The target was a putative pterin-4-alpha-carbinolamine dehydratase from a Gammaproteobacteria bacterium.

Target sequence: MMSNFAKKQCEAKTSLLTDDEINSHLKEISSEWQLAEDSKSISRSFKFKNYYETMSFVNVVAMVAHQQDHHPEIIINYNTCRVEFSTHSVGGLSLNDFICAARVDGTLNI

Starting nanobody, numbered sequentially along the chain: EVQLVESGGGLVQAGGSLRLSCAASGSIGTRVLMRWYRQAPGKQRELVASIRLDGSTDYVDSVKGRFTISRDNAENTLYLQMNSLKPEDTAVYYCWDLIQGELYEDYWGQGTQVTVSS

Computed backbone of the complex, before any changes:
């Protein structure tokens, strides 16, 4: 079942999540997203056959970020991609980070 | 399935100490966050202490300096050392884990009674 977060839209006005909110939202995204030790970001690593497939996925992530006006850090190697979401304006995690993580998860099912 | 079982509760005089344990069993994924909660009669359940995977801890103000949360990863056991106990610490104490497996899921123990007499 697709997460309800994948159907939500990021909003420019957002707030820092509490620990309880983070714990609840983690249940709505793939368990392959890792919560940073300081609880200020979530990240997931993806592996592909080659650089072409890696960059194709990067472009899909870029489209999600563009549509939501909320952008991750992306680290790209030959056949791997690490995507990290955080919200600098609030100094940690916001709902937008989980919305975007859920949307990225959804791209893997198409 | 994960089961959490608390032990170590009981009756203690004010000023005394107790050590609570919470043993986790079953197929355990990565324990990301572990907490102790308590619920006094007629009150809402409240967070007491948290410990994260990296060992960092947080405490509610009313127990700072008196309570210490810790864990033993080899035995999958969470602890709460309670010193300088007060009658207002009387409650049922629950352990709680957030576990990363095929999904992120949280689990509750059944609770252990702590009673502090004056």
């Amino acid at each position: 079942m697709m997460s309800n977060f994948a159907k939500k839209q990021c909003e420019a006005k957002t707030s820092l999540l509490t620990d309880d909110e983070i714990n609840s939202h983690l249940k709505e995204i793939s368990s392959e997203w890792q919560l940073a030790e300081d609880s200020k970001s979530i990240s997931r690593s993806f592996k592909f056959k080659n650089y072409y497939e890696t960059m194709s996925f990067v472009n899909v992530v870029a489209m999600v970020a563009h549509q939501q006006d909320h952008h991750p850090e992306i680290i790209i190697n030959y056949n791997t991609c690490r995507v990290e979401f955080s919200t600098h304006s609030v100094g940690g995690l916001s709902l937008n980070d989980f919305i975007c993580a859920a949307r990225v998860d959804g791209t893997l099912n198409i | 399935e994960v089961q959490l079982v608390e032990s170590g509760g009981g009756l203690v005089q004010a000023g005394g100490s107790l050590r609570l344990s919470c043993a986790a069993s079953g197929s355990i994924g990565t324990r990301v966050l572990m907490r102790w909660y308590r619920q006094a009669p007629g009150k809402q359940r409240e967070l007491v202490a948290s410990i994260r995977l990296d060992g960092s801890t947080d405490y509610v103000d009313s127990v700072k300096g008196r309570f210490t949360i810790s864990r033993d990863n080899a035995e999958n056991t969470l602890y709460l050392q309670m010193n300088s106990l007060k009658p207002e610490d009387t409650a049922v104490y629950y352990c709680w884990d957030l576990i990363q497996g095929e999904l992120y899921e949280d689990y509750w123990g059944q609770g252990t009674q702590v009673t502090v007499s004056s």

All structures and binding effects described here were computed rather than measured.

The first candidate was R52D/D54N, in the binder's CDR2, where R52 formed a salt bridge with target D19 and D54 rested against target E37. Predicted binding worsened. The variant could not be placed reliably on the target, and the starting sequence remained the working design. An aspartate facing target D19 probably turned attraction into repulsion, although either mutation could have contributed.

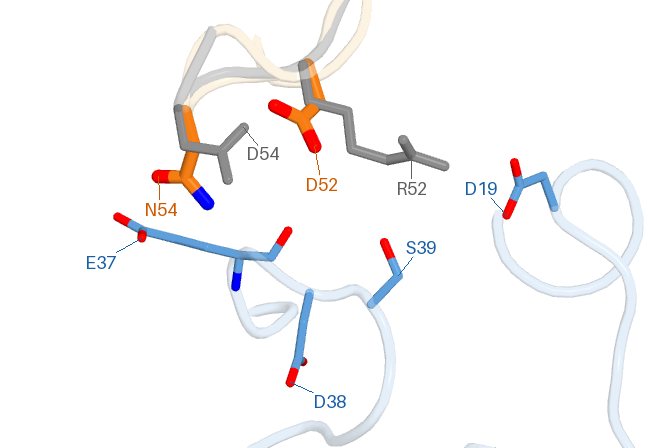
R52D/D54N overlaid on the earlier pose near target D19, E37, D38 and S39, with old side chains gray, new ones orange and target residues blue. Throughout, dashed lines are the polar contacts of just the one model drawn; the text follows the consensus of the predictions, so the two can differ.

The next candidate carried D54N alone, replacing the acid beside target E37 with an amide. It was predicted to perform worse than the working design and gave no dependable binding geometry. Aspartate was thus preferred to its neutral counterpart, a result that contact with another acid did not explain.

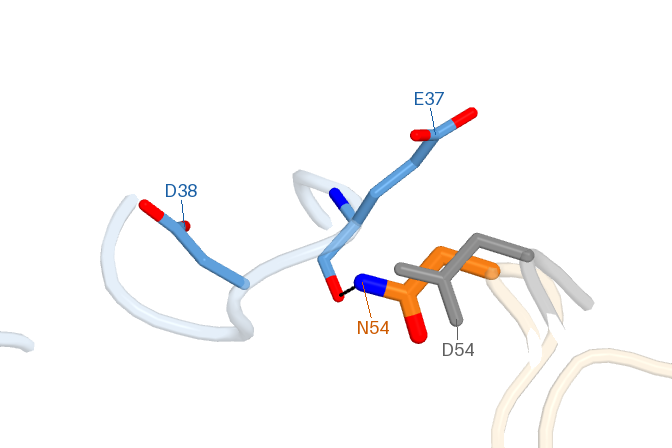
D54N beside target E37 and D38.

R52P/Y104R changed both the arginine paired with target D19 and a CDR3 tyrosine that lay against target L26, K27 and S31 and hydrogen-bonded to the backbone of target W33. The modelled interface was plausibly less stable, and the binder's placement became uncertain. Proline could not keep the salt bridge, and arginine put a positive charge where an aromatic ring had met target K27, but the two effects were not separated.

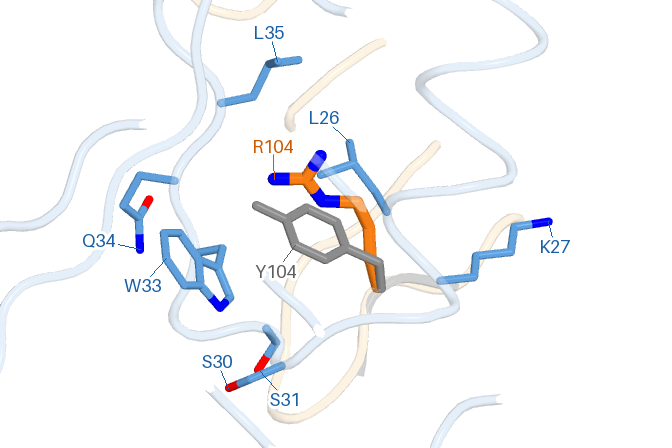
Y104R overlaid on the earlier pose among target L26, K27, S30, S31, W33, Q34 and L35.

L33T/L103R replaced two binder leucines: L33 in CDR1 grazed target N23, and L103 in CDR3 grazed target S31. The variant showed a large gain in predicted affinity and became the working design. Binder T33 now sat against target N23 and hydrogen-bonded to it, R103 lightly brushed target K27 and S31, and binder L98 gained contact with target K27. Giving the asparagine's amide a polar partner was a likely benefit, though neither mutation was tested alone.

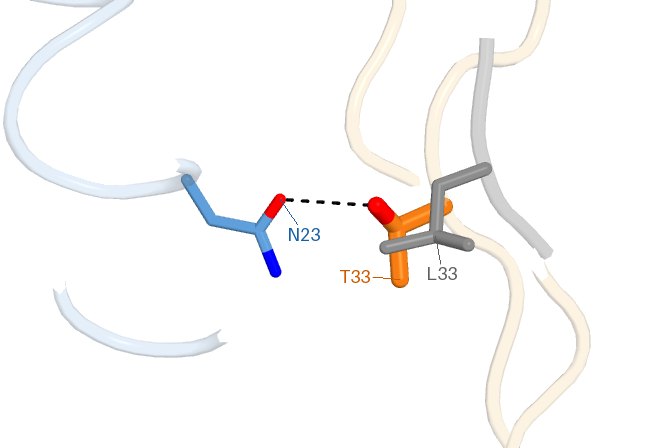
L33T beside target N23.

M34Q/E102D altered a CDR1 methionine with no persistent target contact and a CDR3 glutamate whose backbone hydrogen-bonded to target S31. With these mutations, affinity was expected to increase, and both were carried forward. Binder Q34 also made no lasting contact, and D102 kept the same backbone bond, so the contacts left the gain unexplained.

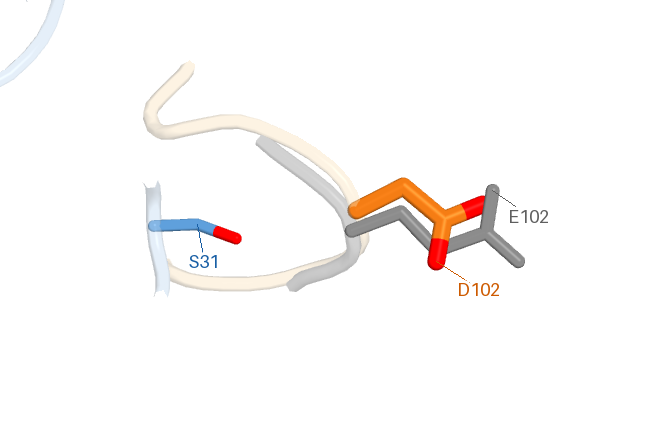
E102D beside target S31.

R35Q/D106E involved the salt bridges from binder R35 to target D20 and from binder D106 to target K27. Computed binding weakened, and the pair was dropped. Binder E106 retained its bridge, whereas Q35 only skimmed target D20 and N23. The lost charge pair was the likelier cause, although the longer acid might also have had a cost.

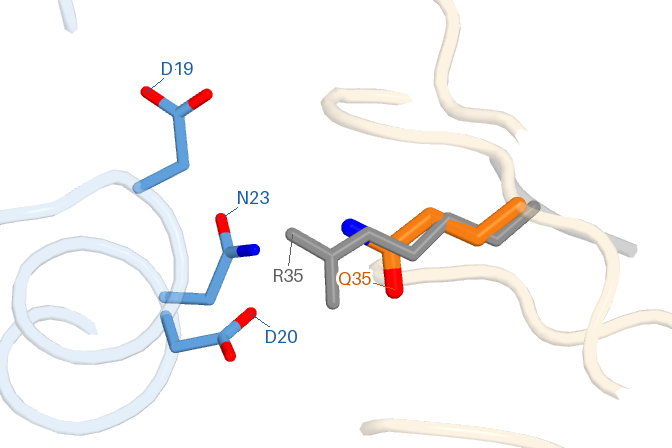
R35Q near target D19, D20 and N23.

D106G removed the side chain that paired with target K27. This candidate was predicted to perform far worse than the working design, and no reliable arrangement of the complex emerged. As a single mutation, it showed that the position mattered, probably because the carboxylate anchored CDR3 to the lysine. Glycine may also have loosened the loop.

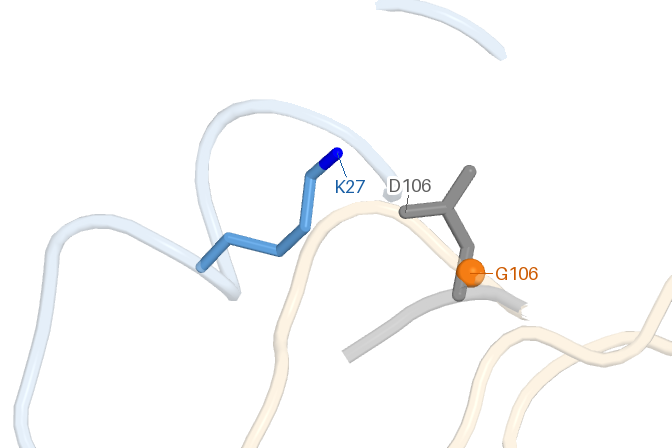
D106G overlaid on the earlier pose beside target K27.

In D58F/G101N, the original CDR2 aspartate lay near the like charge of target D19, and the CDR3 glycine made a backbone hydrogen bond to target S31. The resulting interface was modelled as much less stable. Binder F58 made no sustained contact, while N101 kept the backbone bond. Removing an apparent repulsion was therefore not enough. The loop may have needed glycine's conformational freedom, but the contacts did not establish a cause.

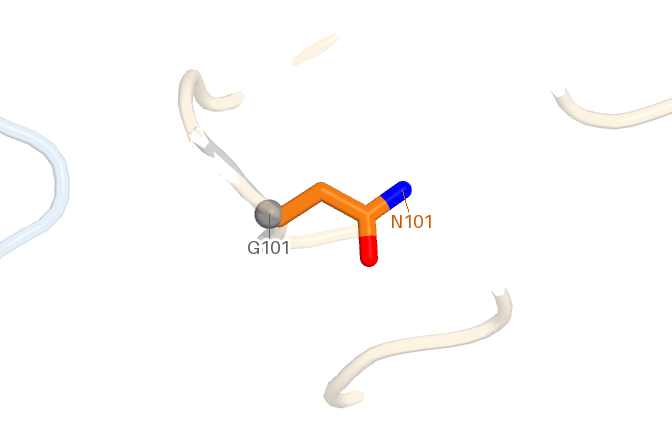
G101N, with no target residue near enough to be drawn.

D58H/W96L changed the same aspartate near target D19, along with a CDR3 tryptophan that leaned on target N23. The variant showed a large loss of predicted affinity. Binder H58 and L96 only grazed those respective partners, and the binder shifted. Its L98 lost contact with target K27, and its Q100 lost hydrogen bonds to target Q34 and the backbone of target W33. The bulky tryptophan may have held CDR3 in place, though a role for binder D58 could not be excluded.

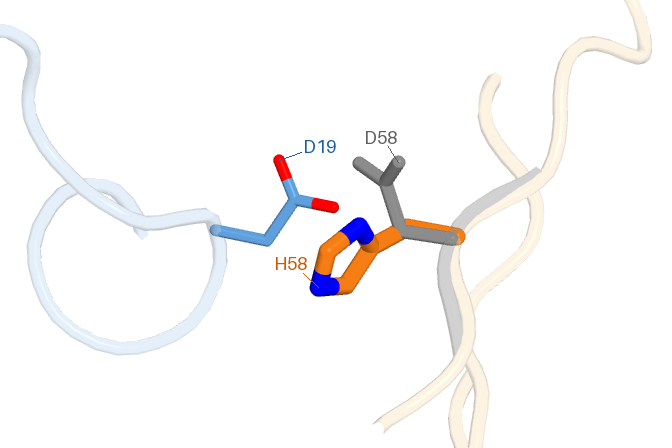
D58H near target D19, with the old binder overlaid on the new pose.

D54K reversed the charge of the binder residue resting against target E37. Affinity was expected to decrease sharply. Binder K54 kept that contact and added a backbone hydrogen bond to target E37, and binder R52 gained a hydrogen bond to target S39. However, binder T33 lost its bond to target N23, while binder L53 and L98 parted from target E37 and K27, respectively. The lysine formed no salt bridge, and its local gains apparently came at the expense of the wider fit.

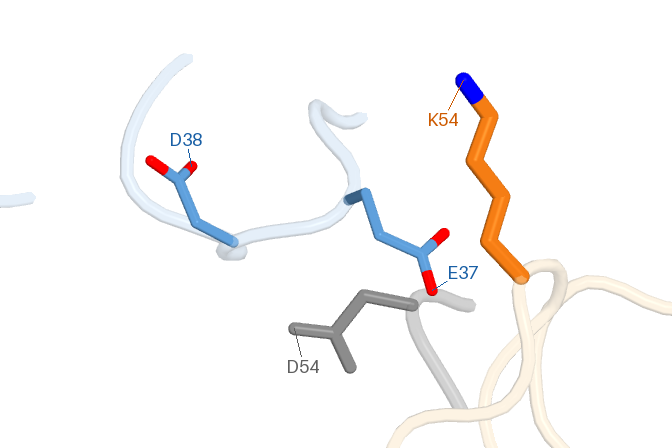
D54K beside target E37 and D38.

L53R placed a positive charge at the neighboring position, where leucine lay against target E37. Binding was predicted to worsen. Binder R53 hydrogen-bonded to the backbone of target L35 instead of pairing with the glutamate. Together with D54K, this suggested that target E37 served better as a packing surface than as a charge partner.

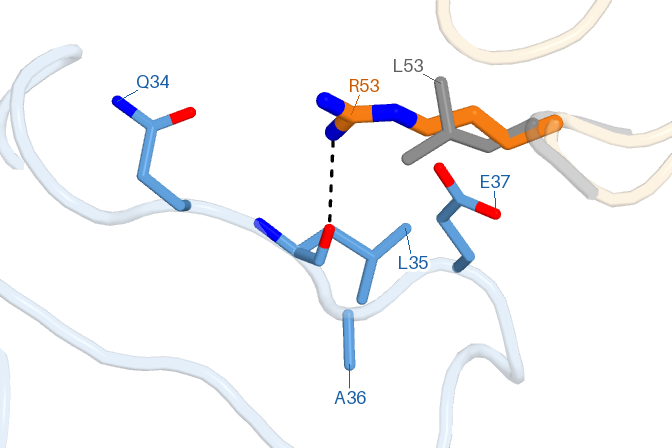
L53R near target Q34, L35, A36 and E37.

T33H replaced the CDR1 threonine that touched and hydrogen-bonded to target N23. The candidate was predicted to outperform the working design and took its place. Binder H33 preserved both interactions and also reached target D19. Its imidazole ring probably covered more of the target helix while still offering the asparagine a polar partner.

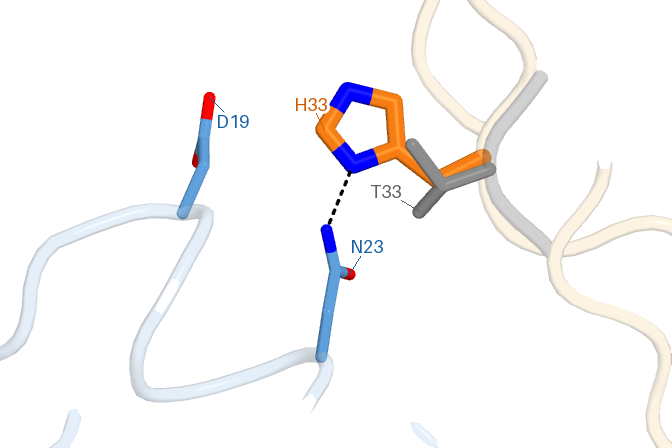
T33H beside target D19 and N23.

D102S/D106L removed two acids from CDR3: D102 bonded through its backbone to target S31, and D106 paired with target K27. The computed interface was much less stable, with no trustworthy placement of the binder. Leucine could not form the salt bridge, so the result agreed with D106G, although the serine's share remained unknown.

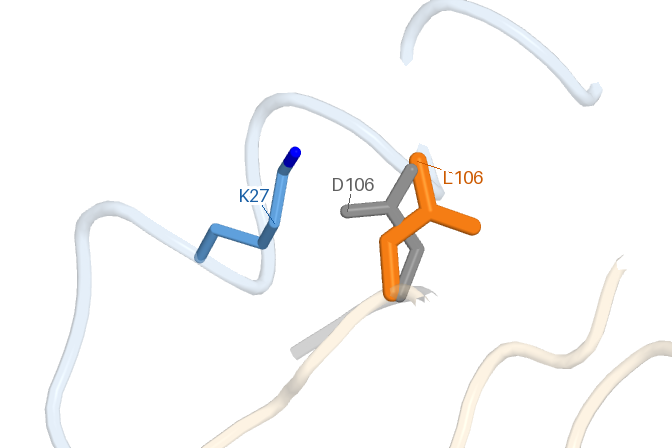
D106L overlaid on the earlier pose beside target K27.

H33Y enlarged the ring that rested on target D19 and N23 and hydrogen-bonded to the latter. The variant showed a steep drop in predicted affinity, so histidine was retained. Binder Y33 still touched both residues, but its hydrogen bond went to target D19. Tyrosine was probably too long to bond with target N23, an interaction that threonine and histidine had supplied and the original leucine had lacked.

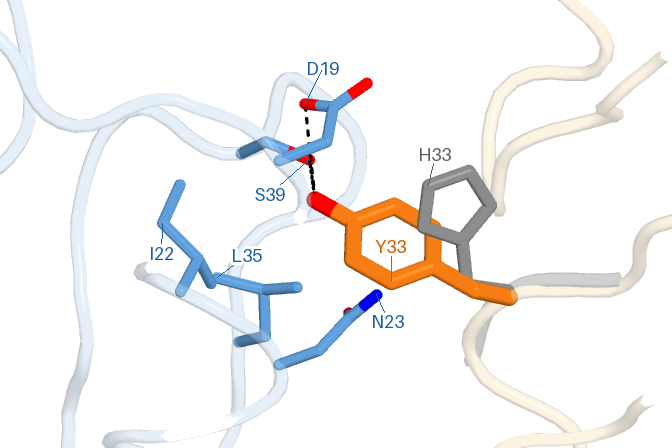
H33Y among target D19, I22, N23, L35 and S39.

L53A/D54G trimmed the CDR2 side chains that lay against target E37. With this pair, affinity was expected to decrease. Binder A53 had no persistent contact, and G54 scarcely reached the glutamate. The smaller residues probably left this edge of the interface underfilled.

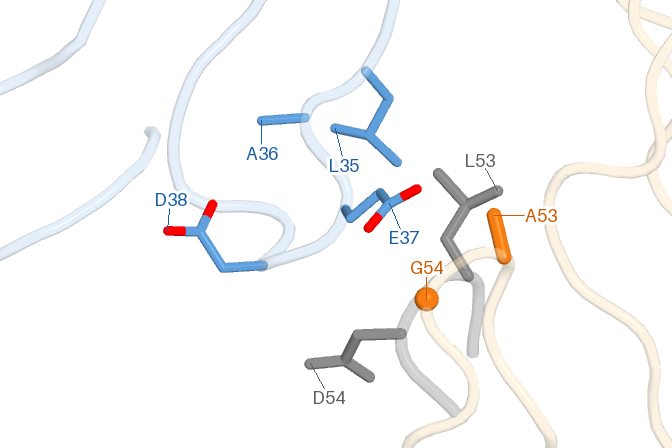
L53A/D54G near target L35, A36, E37 and D38.

L98I/D102T changed a CDR3 leucine that spanned target N23 and K27, and the aspartate whose backbone bonded to target S31. Modelled binding worsened. Binder T102 kept the backbone bond, but I98 touched only target N23. Isoleucine branches closer to the backbone, which may have cost it the reach to target K27, although neither mutation was isolated.

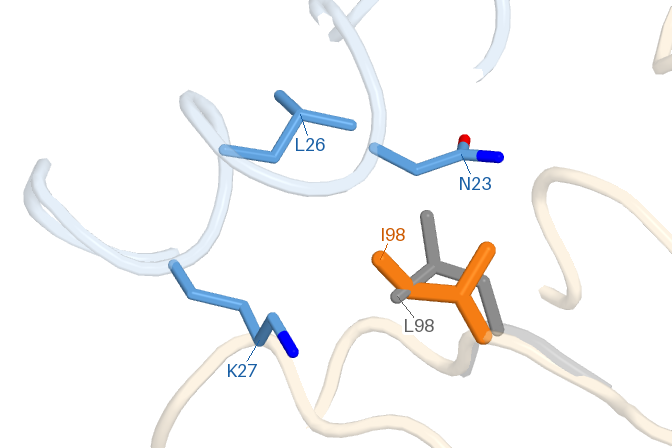
L98I near target N23, L26 and K27.

The best design overall was the working design established by T33H. It differed from the start by L33H/M34Q/E102D/L103R, was predicted to bind far better, and had a confidently modelled interface.

Final sequence: EVQLVESGGGLVQAGGSLRLSCAASGSIGTRVHQRWYRQAPGKQRELVASIRLDGSTDYVDSVKGRFTISRDNAENTLYLQMNSLKPEDTAVYYCWDLIQGDRYEDYWGQGTQVTVSS

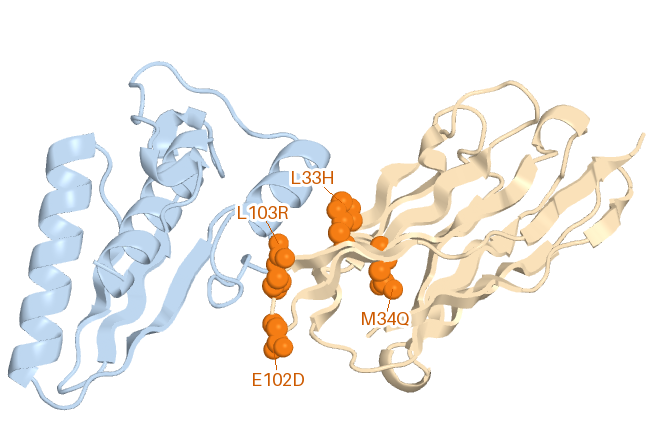
The whole final complex, with the target pale blue, the binder pale orange and side chains that differ from the start shown as orange spheres.

The predictions favored a binder that complemented the target helix running from D19 to K27. Arginines at binder positions 52 and 35 paired with target D19 and D20, and an acid at binder position 106 paired with target K27. Between these charges, target N23 was best served by a hydrogen-bonding histidine at binder position 33, with tryptophan at 96 and leucine at 98 providing packing. Along the adjoining target loop, binder Q100 and Y104 and the backbone of G101 and D102 supplied hydrogen bonds to target S31, W33 and Q34, while the tyrosine ring also covered target L26 and K27. Binder L53 and D54 rested against target E37. Binder Q34 and R103 arrived in favorable pairs but had no demonstrated role of their own.

The predictions disfavored removing the salt bridges, placing tyrosine at binder position 33, and shrinking binder residues 53 and 54 or making either positive merely because a glutamate was nearby. Paired mutations that replaced binder D58, W96, L98, G101 or Y104 also fared worse, though individual blame was uncertain. Added contacts tended to help predicted binding when the existing ones, especially those to target N23 and K27, were preserved.